# A minibinder against an N-acetyltransferase domain-containing protein

Target, an N-acetyltransferase domain-containing protein: MSHFDMLVKLYELDTNLNCIDKLKEEKVIIRKPIAPEKSVILNWIKGNFAQAWANEAEVAFMNSPKSIFIATKENKLIGFACYDATVLNFFGPTGVCESTRGLGVGKALLKACLVDMKLKGYAYAIIGAVGPAEFYEKAVGAVKIENSWPGAYRDMLK

Starting binder: SEADNERARRLIKIAKKLLERGLFNSYDAREVASRIKRLLRVFNIDDPEVVEEAIEFIRELRRRFR

A model of the two together, with the target as the first chain:
């Protein structure tokens, strides 16, 4: 099955962040990282996901203001999400440690990124190369962009 | 204009939501303060309460992020 990009109309986005507040009950913190954390975060992404995702996360880490959020549980890294990393205006990459899935960490990271994008003045966000669309549709009202693959990834070296 | 007043209110409201949750650092503060100053200069923001809120929010950002 081919991938799709998805579009979020940020001007219609519900900016409620209660999902982040609720995570504190599970000792989960969503925040932007600080500069000394760069290598620890990128090594964690490489080890748990892929070097390509670590490369994209490095772009987001180096943006000013940073366009990456991390999730920690009891001071251990359990997830991350980026925007303006793959290309400008795109959300992604994002990943959550499998052992902590089901807590809503992925949605919280997504909402943090999209609200931050709305703050910066984006009217739209693009969620790149999505396979299963239902999560994004339910979480943030994303809609599929028809014929969007390979899109921004055209002729990418592998 | 009321459209311009609402633009400023919306920016401040979103920034406050991020700030109160610790999703906002000194680089974000600098960026947002700069944008609020630009809005006050460029747009027709004529509601005195909006102007006062904008100025006070800039002062709050400076206090918190020294």
């Amino acid at each position: 099955m081919s991938h799709f990009d998805m579009l979020v109309k940020l001007y219609e986005l519900d900016t409620n962040l209660n999902c982040i507040d609720k995570l504190k009950e599970e000792k989960v913190i969503i925040r932007k990282p600080i500069a000394p954390e760069k290598s620890v975060i990128l090594n964690w992404i490489k080890g748990n996901f892929a070097q390509a995702w670590a490369n994209e996360a490095e772009v987001a880490f180096m943006n000013s203001p940073k366009s990456i959020f991390i999730a920690t549980k009891e001071n251990k890294l359990i997830g991350f999400a980026c925007y303006d990393a793959t290309v400008l205006n795109f959300f992604g990459p994002t990943g959550v440690c499998e052992s902590t899935r089901g807590l809503g960490v992925g949605k919280a990271l997504l909402k943090a990124c999209l609200v931050d994008m709305k703050l910066k003045g984006y009217a739209y966000a693009i969620i790149g190369a999505v396979g299963p669309a239902e999560f994004y549709e339910k979480a943030v009202g994303a809609v599929k962009i028809e014929n969007s693959w390979p899109g921004a990834y055209r002729d990418m070296l592998k | 204009s009321e459209a311009d007043n609402e633009r400023a209110r919306r920016l401040i409201k979103i920034a406050k939501k991020l700030l109160e949750r610790g999703l906002f650092n000194s680089y974000d503060a600098r960026e947002v303060a700069s944008r609020i100053k630009r809005l006050l200069r460029v747009f027709n923001i004529d509601d005195p309460e909006v102007v006062e809120e904008a100025i006070e929010f800039i002062r709050e950002l400076r206090r918190r992020f020294r």

All structures and binding outcomes here are computed predictions, not measurements.

## The two helices and the target's Lys118–Lys120 stretch

The first mutant is R10E/E31W. Binder Arg10, in helix 1, has no stable target contact, while Glu31, in helix 2, rests on target Pro65. Predicted binding is stronger, and the mutant becomes the running best. Glu10 forms a salt bridge with target Lys118, and Trp31 spans target Pro65, Leu119 and Lys120, although binder Arg35 loses its backbone hydrogen bonds to the last two. Complementary charge and a broad nonpolar ring may both contribute.

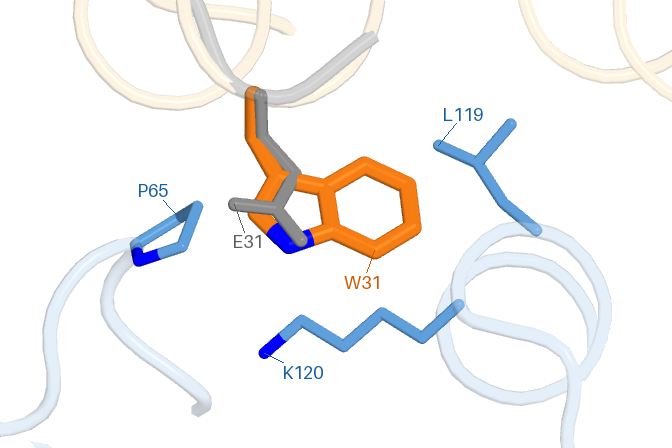
E31W beside target Pro65, Leu119 and Lys120, with the old side chain gray, the new one orange and target residues blue. Each close-up shows one of several predicted models, with close polar atoms joined by dashes; some don't hold up in repeat predictions, and the text doesn't count them.

E10Q/R21W alters two helix 1 residues: Glu10, paired with target Lys118, and Arg21, which lies on target Leu17 and forms a salt bridge with target Asp21. The mutant scores far below the running best. No reliable pose emerges, perhaps because one charge pair is lost and a bulky ring replaces the other.

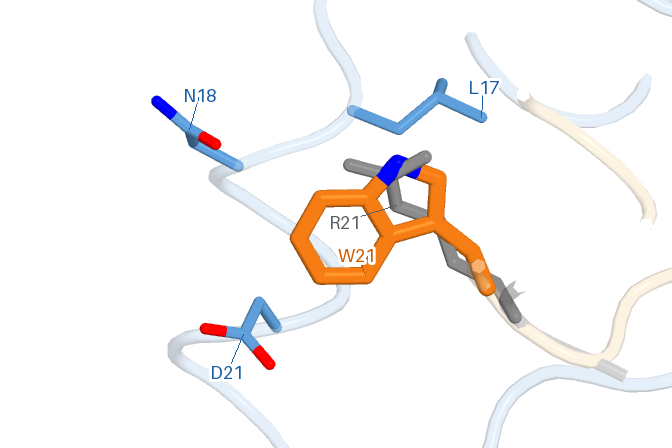
R21W with target Leu17, Asn18 and Asp21.

R21Y/V32R replaces the same arginine along with binder Val32, a helix 2 contact for target Leu119. Predicted affinity falls sharply. The model cannot place the binder with confidence; a charge beside that leucine or a ring beside target Asp21 could be responsible.

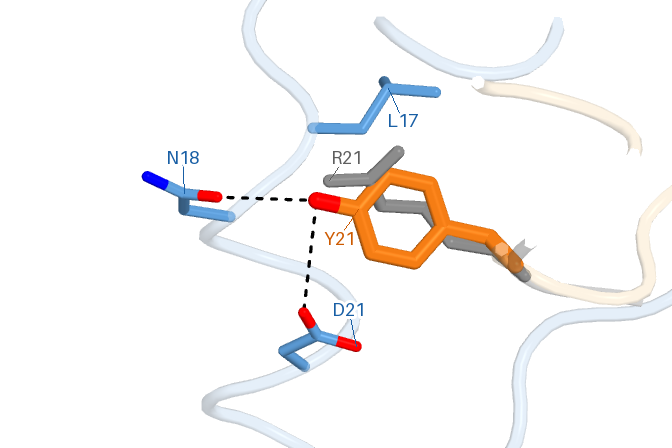
R21Y near target Leu17, Asn18 and Asp21.

L11I/K17H/L18I stays within helix 1, where Leu11 touches target Leu119, Lys17 hydrogen-bonds to target Thr15, and Leu18 covers target Val115 and Leu119. The mutant is far inferior by the score. Ile11 only grazes Leu119, His17 bonds to the Thr15 backbone, and Ile18 keeps both partners. Contacts explain little of so large a drop, though β-branched isoleucine may suit the helix less than leucine.

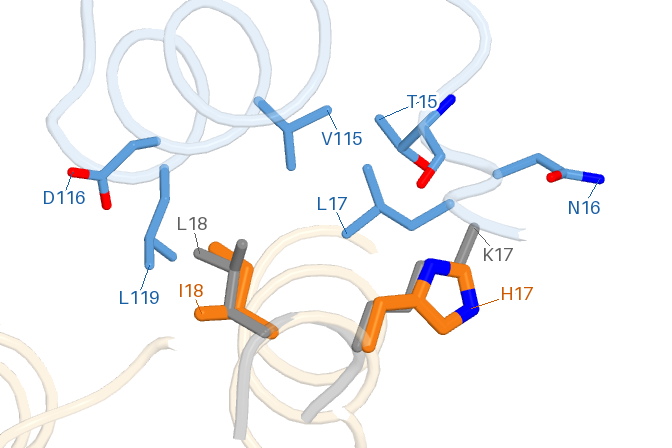
L18I and K17H with target Thr15, Leu17, Val115 and Leu119.

E10Y/K17E/D28E changes the binder's partners for target Lys118 and Thr15, plus Asp28 in helix 2, which pairs with target Lys32 and touches Pro65, close to the like-charged Asp116. By the model, it is much less likely to bind. Its pose is uncertain. Losing the Glu10 charge is one possible cause, and a longer acid at position 28 might also fit poorly.

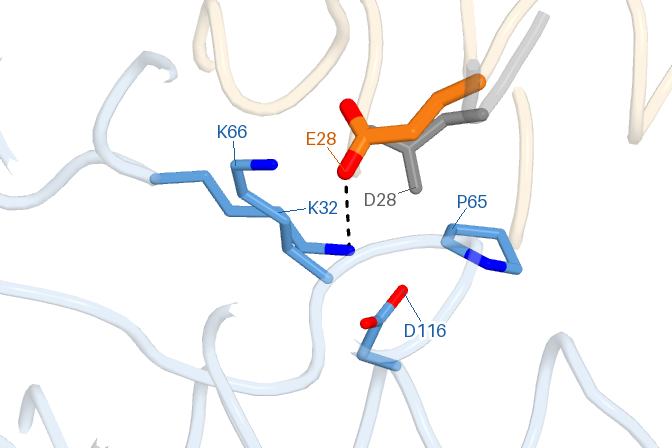
D28E among target Lys32, Pro65, Lys66 and Asp116.

## The connecting loop and its flanking helices

Binder Leu23, in the loop between helices 1 and 2, nestles against target Ile30 and Phe69. E10Q/L18I/L23F replaces it together with the partners of target Lys118 and Val115. Predicted binding is much weaker, with no dependable pose. Phenylalanine may crowd the site, but both other mutations have already appeared in low-scoring mutants.

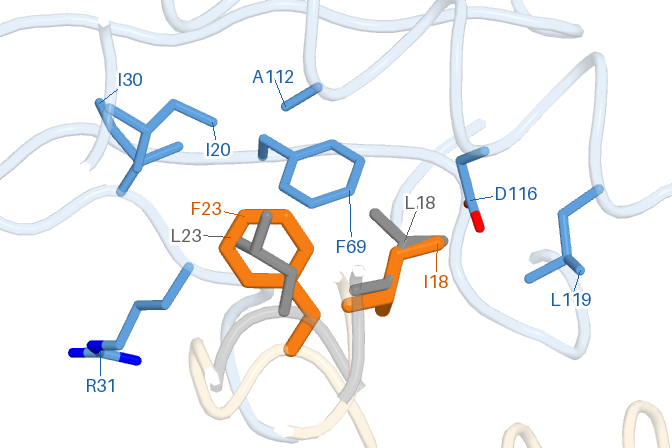
L23F and L18I with target Ile30, Phe69, Ala112 and Leu119.

R21M/L23K exchanges the binder's contacts with target Leu17 and Asp21, and with Ile30 and Phe69. It scores far below the running best and has no convincing placement. Methionine offers Asp21 no polar partner, and lysine would bring charge into a hydrophobic patch.

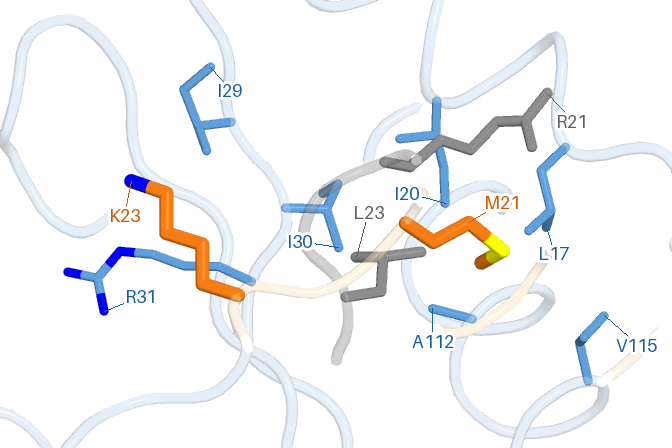
R21M and L23K, overlaid on the earlier design's pose, near target Leu17, Ile20 and Ile30.

In E10Q/D28W, the binder gives up the acids paired with target Lys118 and Lys32. Predicted affinity drops steeply. The binding mode is unresolved, plausibly because neither replacement can form a salt bridge with these lysines.

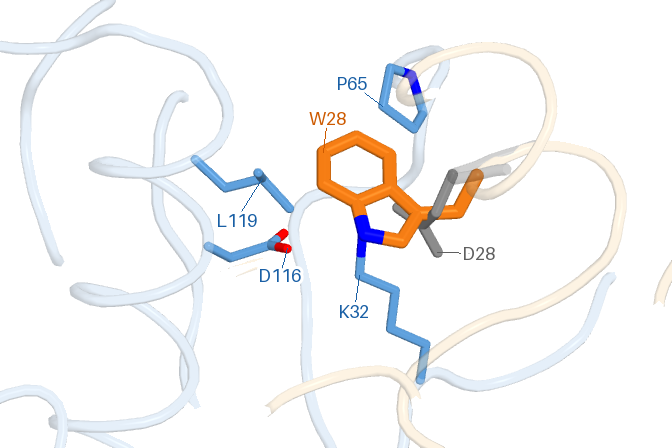
D28W beside target Lys32, Pro65, Asp116 and Leu119.

I14T/L23K changes binder Ile14, which lies against target Lys118 and Leu119, and the loop leucine on target Ile30 and Phe69. This mutant is far inferior by the score. The model settles on no trustworthy pose; making two nonpolar contacts more polar probably reduces the benefit of burying them.

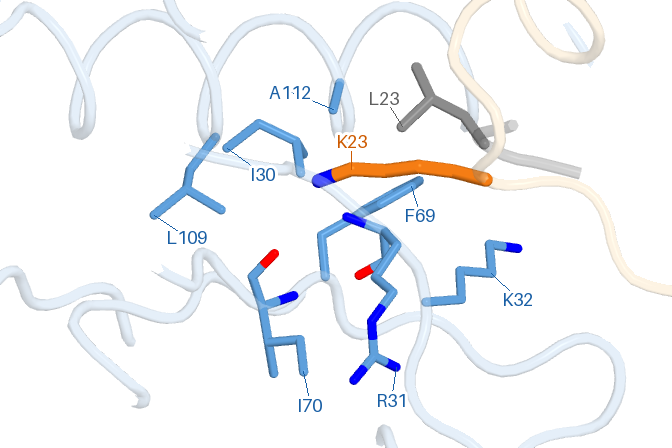
L23K, overlaid on the earlier design's pose, with target Ile30, Phe69 and Ala112.

## Around target Leu119 and its neighbors

L11V/W31L shrinks two binder residues that touch target Leu119, with Trp31 also covering target Pro65 and Lys120. Predicted binding is weaker. Val11 hardly reaches Leu119, and Leu31 retains only Pro65 and Lys120. Binder Arg35 regains a hydrogen bond to the Leu119 backbone, which apparently does not make up for the lost packing.

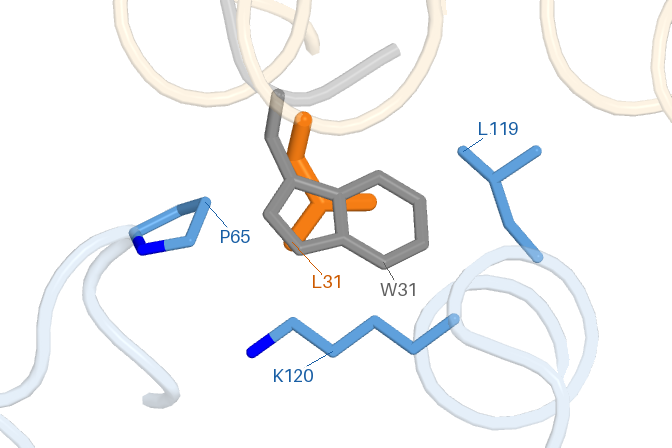
W31L against target Pro65, Leu119 and Lys120.

E10Y/R21L removes the binder's salt bridges to target Lys118 and Asp21. The model rates it much less likely to bind and gives no credible pose. Every mutant lacking Glu10 has fared this way, which suggests that its charge matters, although it is never replaced alone.

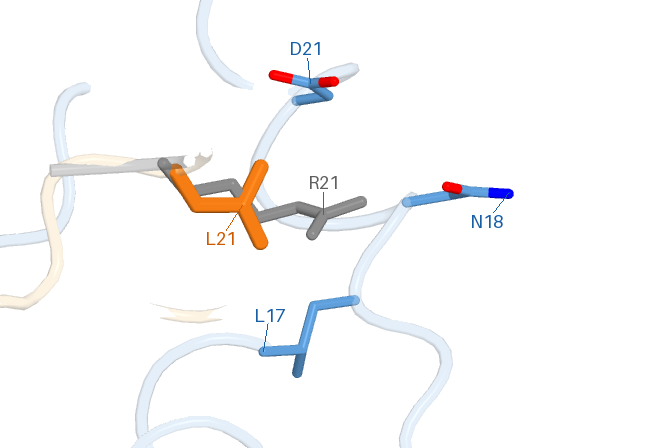
R21L near target Leu17, Asn18 and Asp21.

K17R/L23Y/Y27G alters the binder's hydrogen bond to target Thr15, its loop contact with Ile30 and Phe69, and Tyr27, which leans from helix 2 onto target Pro65. Predicted affinity falls a long way, and the placement is unreliable. Tyrosine may be too large for the loop site, while glycine removes a packing ring and could loosen the helix.

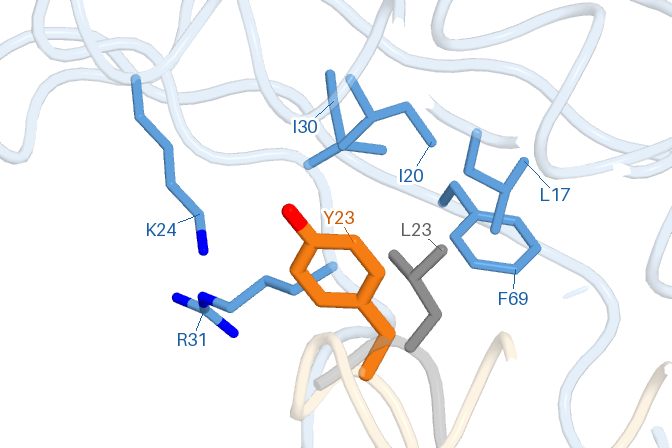
L23Y with target Ile20, Ile30 and Phe69.

A15G/L18N replaces binder Ala15, which just brushes target Leu119, and Leu18, which sits on target Val115 and Leu119. The mutant scores far below the running best. Gly15 remains marginal, Asn18 loses Val115, and binder Lys17 and Asp28 lose target Thr15 and Pro65, respectively. A short polar amide is probably a poor match for this hydrophobic surface.

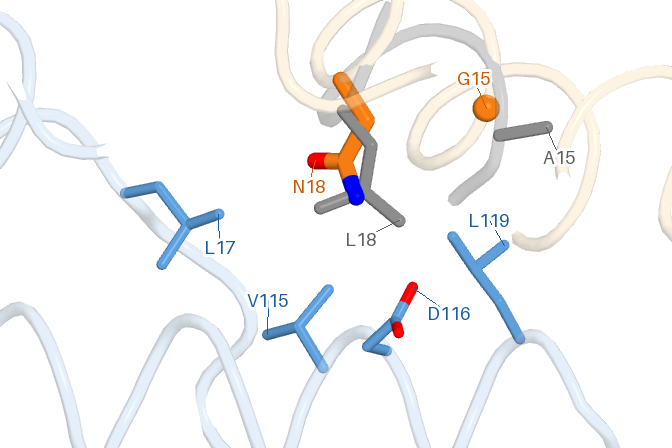
L18N and A15G beside target Val115, Asp116 and Leu119.

L23F/D28S/W31M changes the binder's contacts with target Ile30 and Phe69, with Lys32 and Pro65, and with Pro65, Leu119 and Lys120. Predicted binding is far weaker. Without a firm pose, loop crowding, a missing salt bridge and reduced cover over Leu119 all remain possible causes.

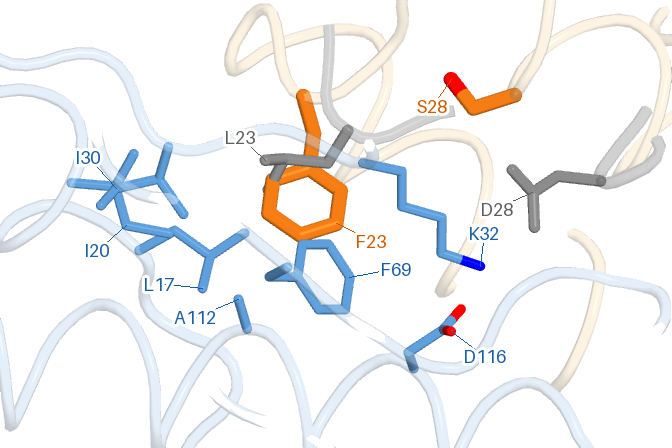
L23F and D28S with target Ile30, Lys32, Phe69 and Asp116.

A8L/L18M pairs a mutation at binder Ala8, which has no lasting target contact, with another at Leu18, over target Val115 and Leu119. Predicted affinity rises, making this the running best. Leu8 stays off the target, while Met18 meets target Val115 and Asp116. Binder Ile14, Leu23 and Phe24 gain packing on target Thr15, Ile20 and Leu119, respectively, though Lys17 and Val32 lose some. Flexible, unbranched methionine may let the surfaces settle together, but Leu8 could also help indirectly.

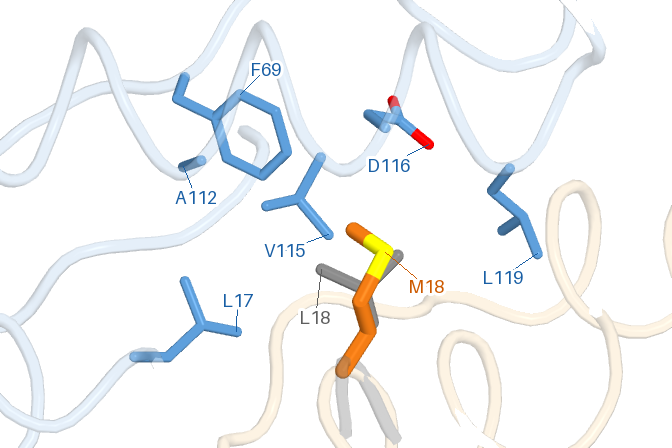
L18M among target Leu17, Val115, Asp116 and Leu119.

## The rim near target Asp21 and Lys32

I14V/R21S shortens binder Ile14, now on target Thr15, Lys118 and Leu119, and Arg21, on target Leu17 and Asp21. Predicted binding is about the same, so the running best stands. Val14 keeps Lys118 and Leu119, while Ser21 touches Leu17 and hydrogen-bonds to Asp21. The salt bridge therefore seems dispensable here when a small polar group takes over.

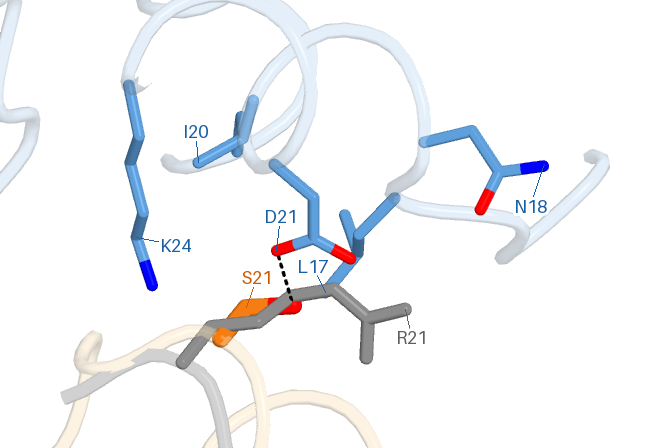
R21S with target Leu17, Asn18 and Asp21.

F24L/N25D/N44E changes three binder loop residues: Phe24 lies on target Leu119, Asn25 skims target Lys32, and Asn44 has no steady partner. The mutant is superior by the score and becomes the running best. Leu24 makes only faint contact with Leu119, Asp25 with target Lys32 and Lys66, and Glu44 stays clear. Binder Asp28 gains a salt bridge to target Lys120. That bridge and added negative charge near the lysines may explain the gain, which cannot be assigned to one mutation.

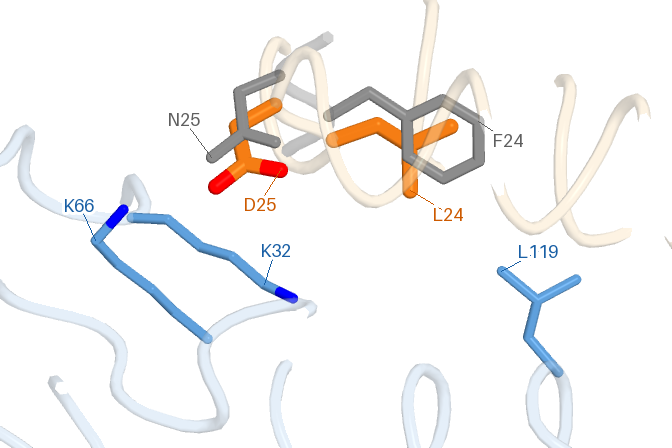
N25D and F24L near target Lys32, Lys66 and Leu119.

K13E/A15G/R21S replaces binder Lys13, which has no regular contact, Ala15, at the edge of target Leu119, and Arg21, on target Leu17 and Asp21. Predicted affinity is essentially unchanged, and the mutations are not kept. Glu13 stays off the target, Gly15 remains peripheral, and Ser21 again hydrogen-bonds to Asp21. Tolerance of glycine here points to L18N as the likelier liability in A15G/L18N.

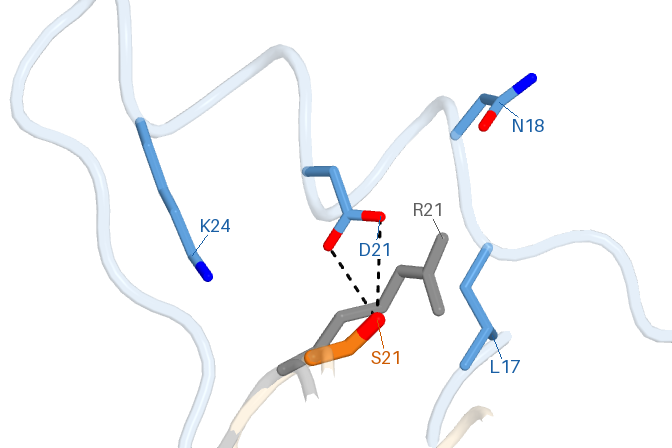
R21S beside target Leu17, Asp21 and Lys24.

## The interface as a whole

The best design carries A8L/R10E/L18M/F24L/N25D/E31W/N44E and scores far above the start, with a confidently predicted interface.

Final binder: SEADNERLRELIKIAKKMLERGLLDSYDARWVASRIKRLLRVFEIDDPEVVEEAIEFIRELRRRFR

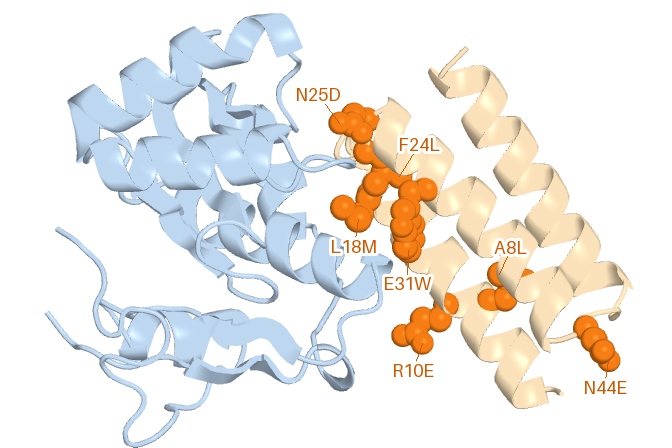
The final complex, with the target pale blue, the binder pale orange and side chains differing from the start as orange spheres.

The predictions favor nonpolar cover around target Leu119, supplied by binder Leu11, Ile14, Met18 and Trp31. Position 18 does best with methionine, which also meets target Val115, and position 31 with a broad ring reaching target Pro65 and Lys120. Binder Leu23 fits target Ile20, Ile30 and Phe69, while Tyr27 rests on Pro65.

Around this core, the model prefers acids facing the target's lysines: Asp28 for Lys32 and Lys120, and Glu10 near Lys118, although that bridge is not among the final design's contacts. Binder Lys17 hydrogen-bonds to target Thr15, and position 21 accepts arginine or serine opposite target Asp21.

Disfavored mutants lose those acids, put aromatics or lysine at binder position 23, place bulky uncharged groups at 21, use isoleucine or asparagine at 18, or reduce packing at 11 and 31. Because every mutation comes in company, these preferences remain inferences from combinations.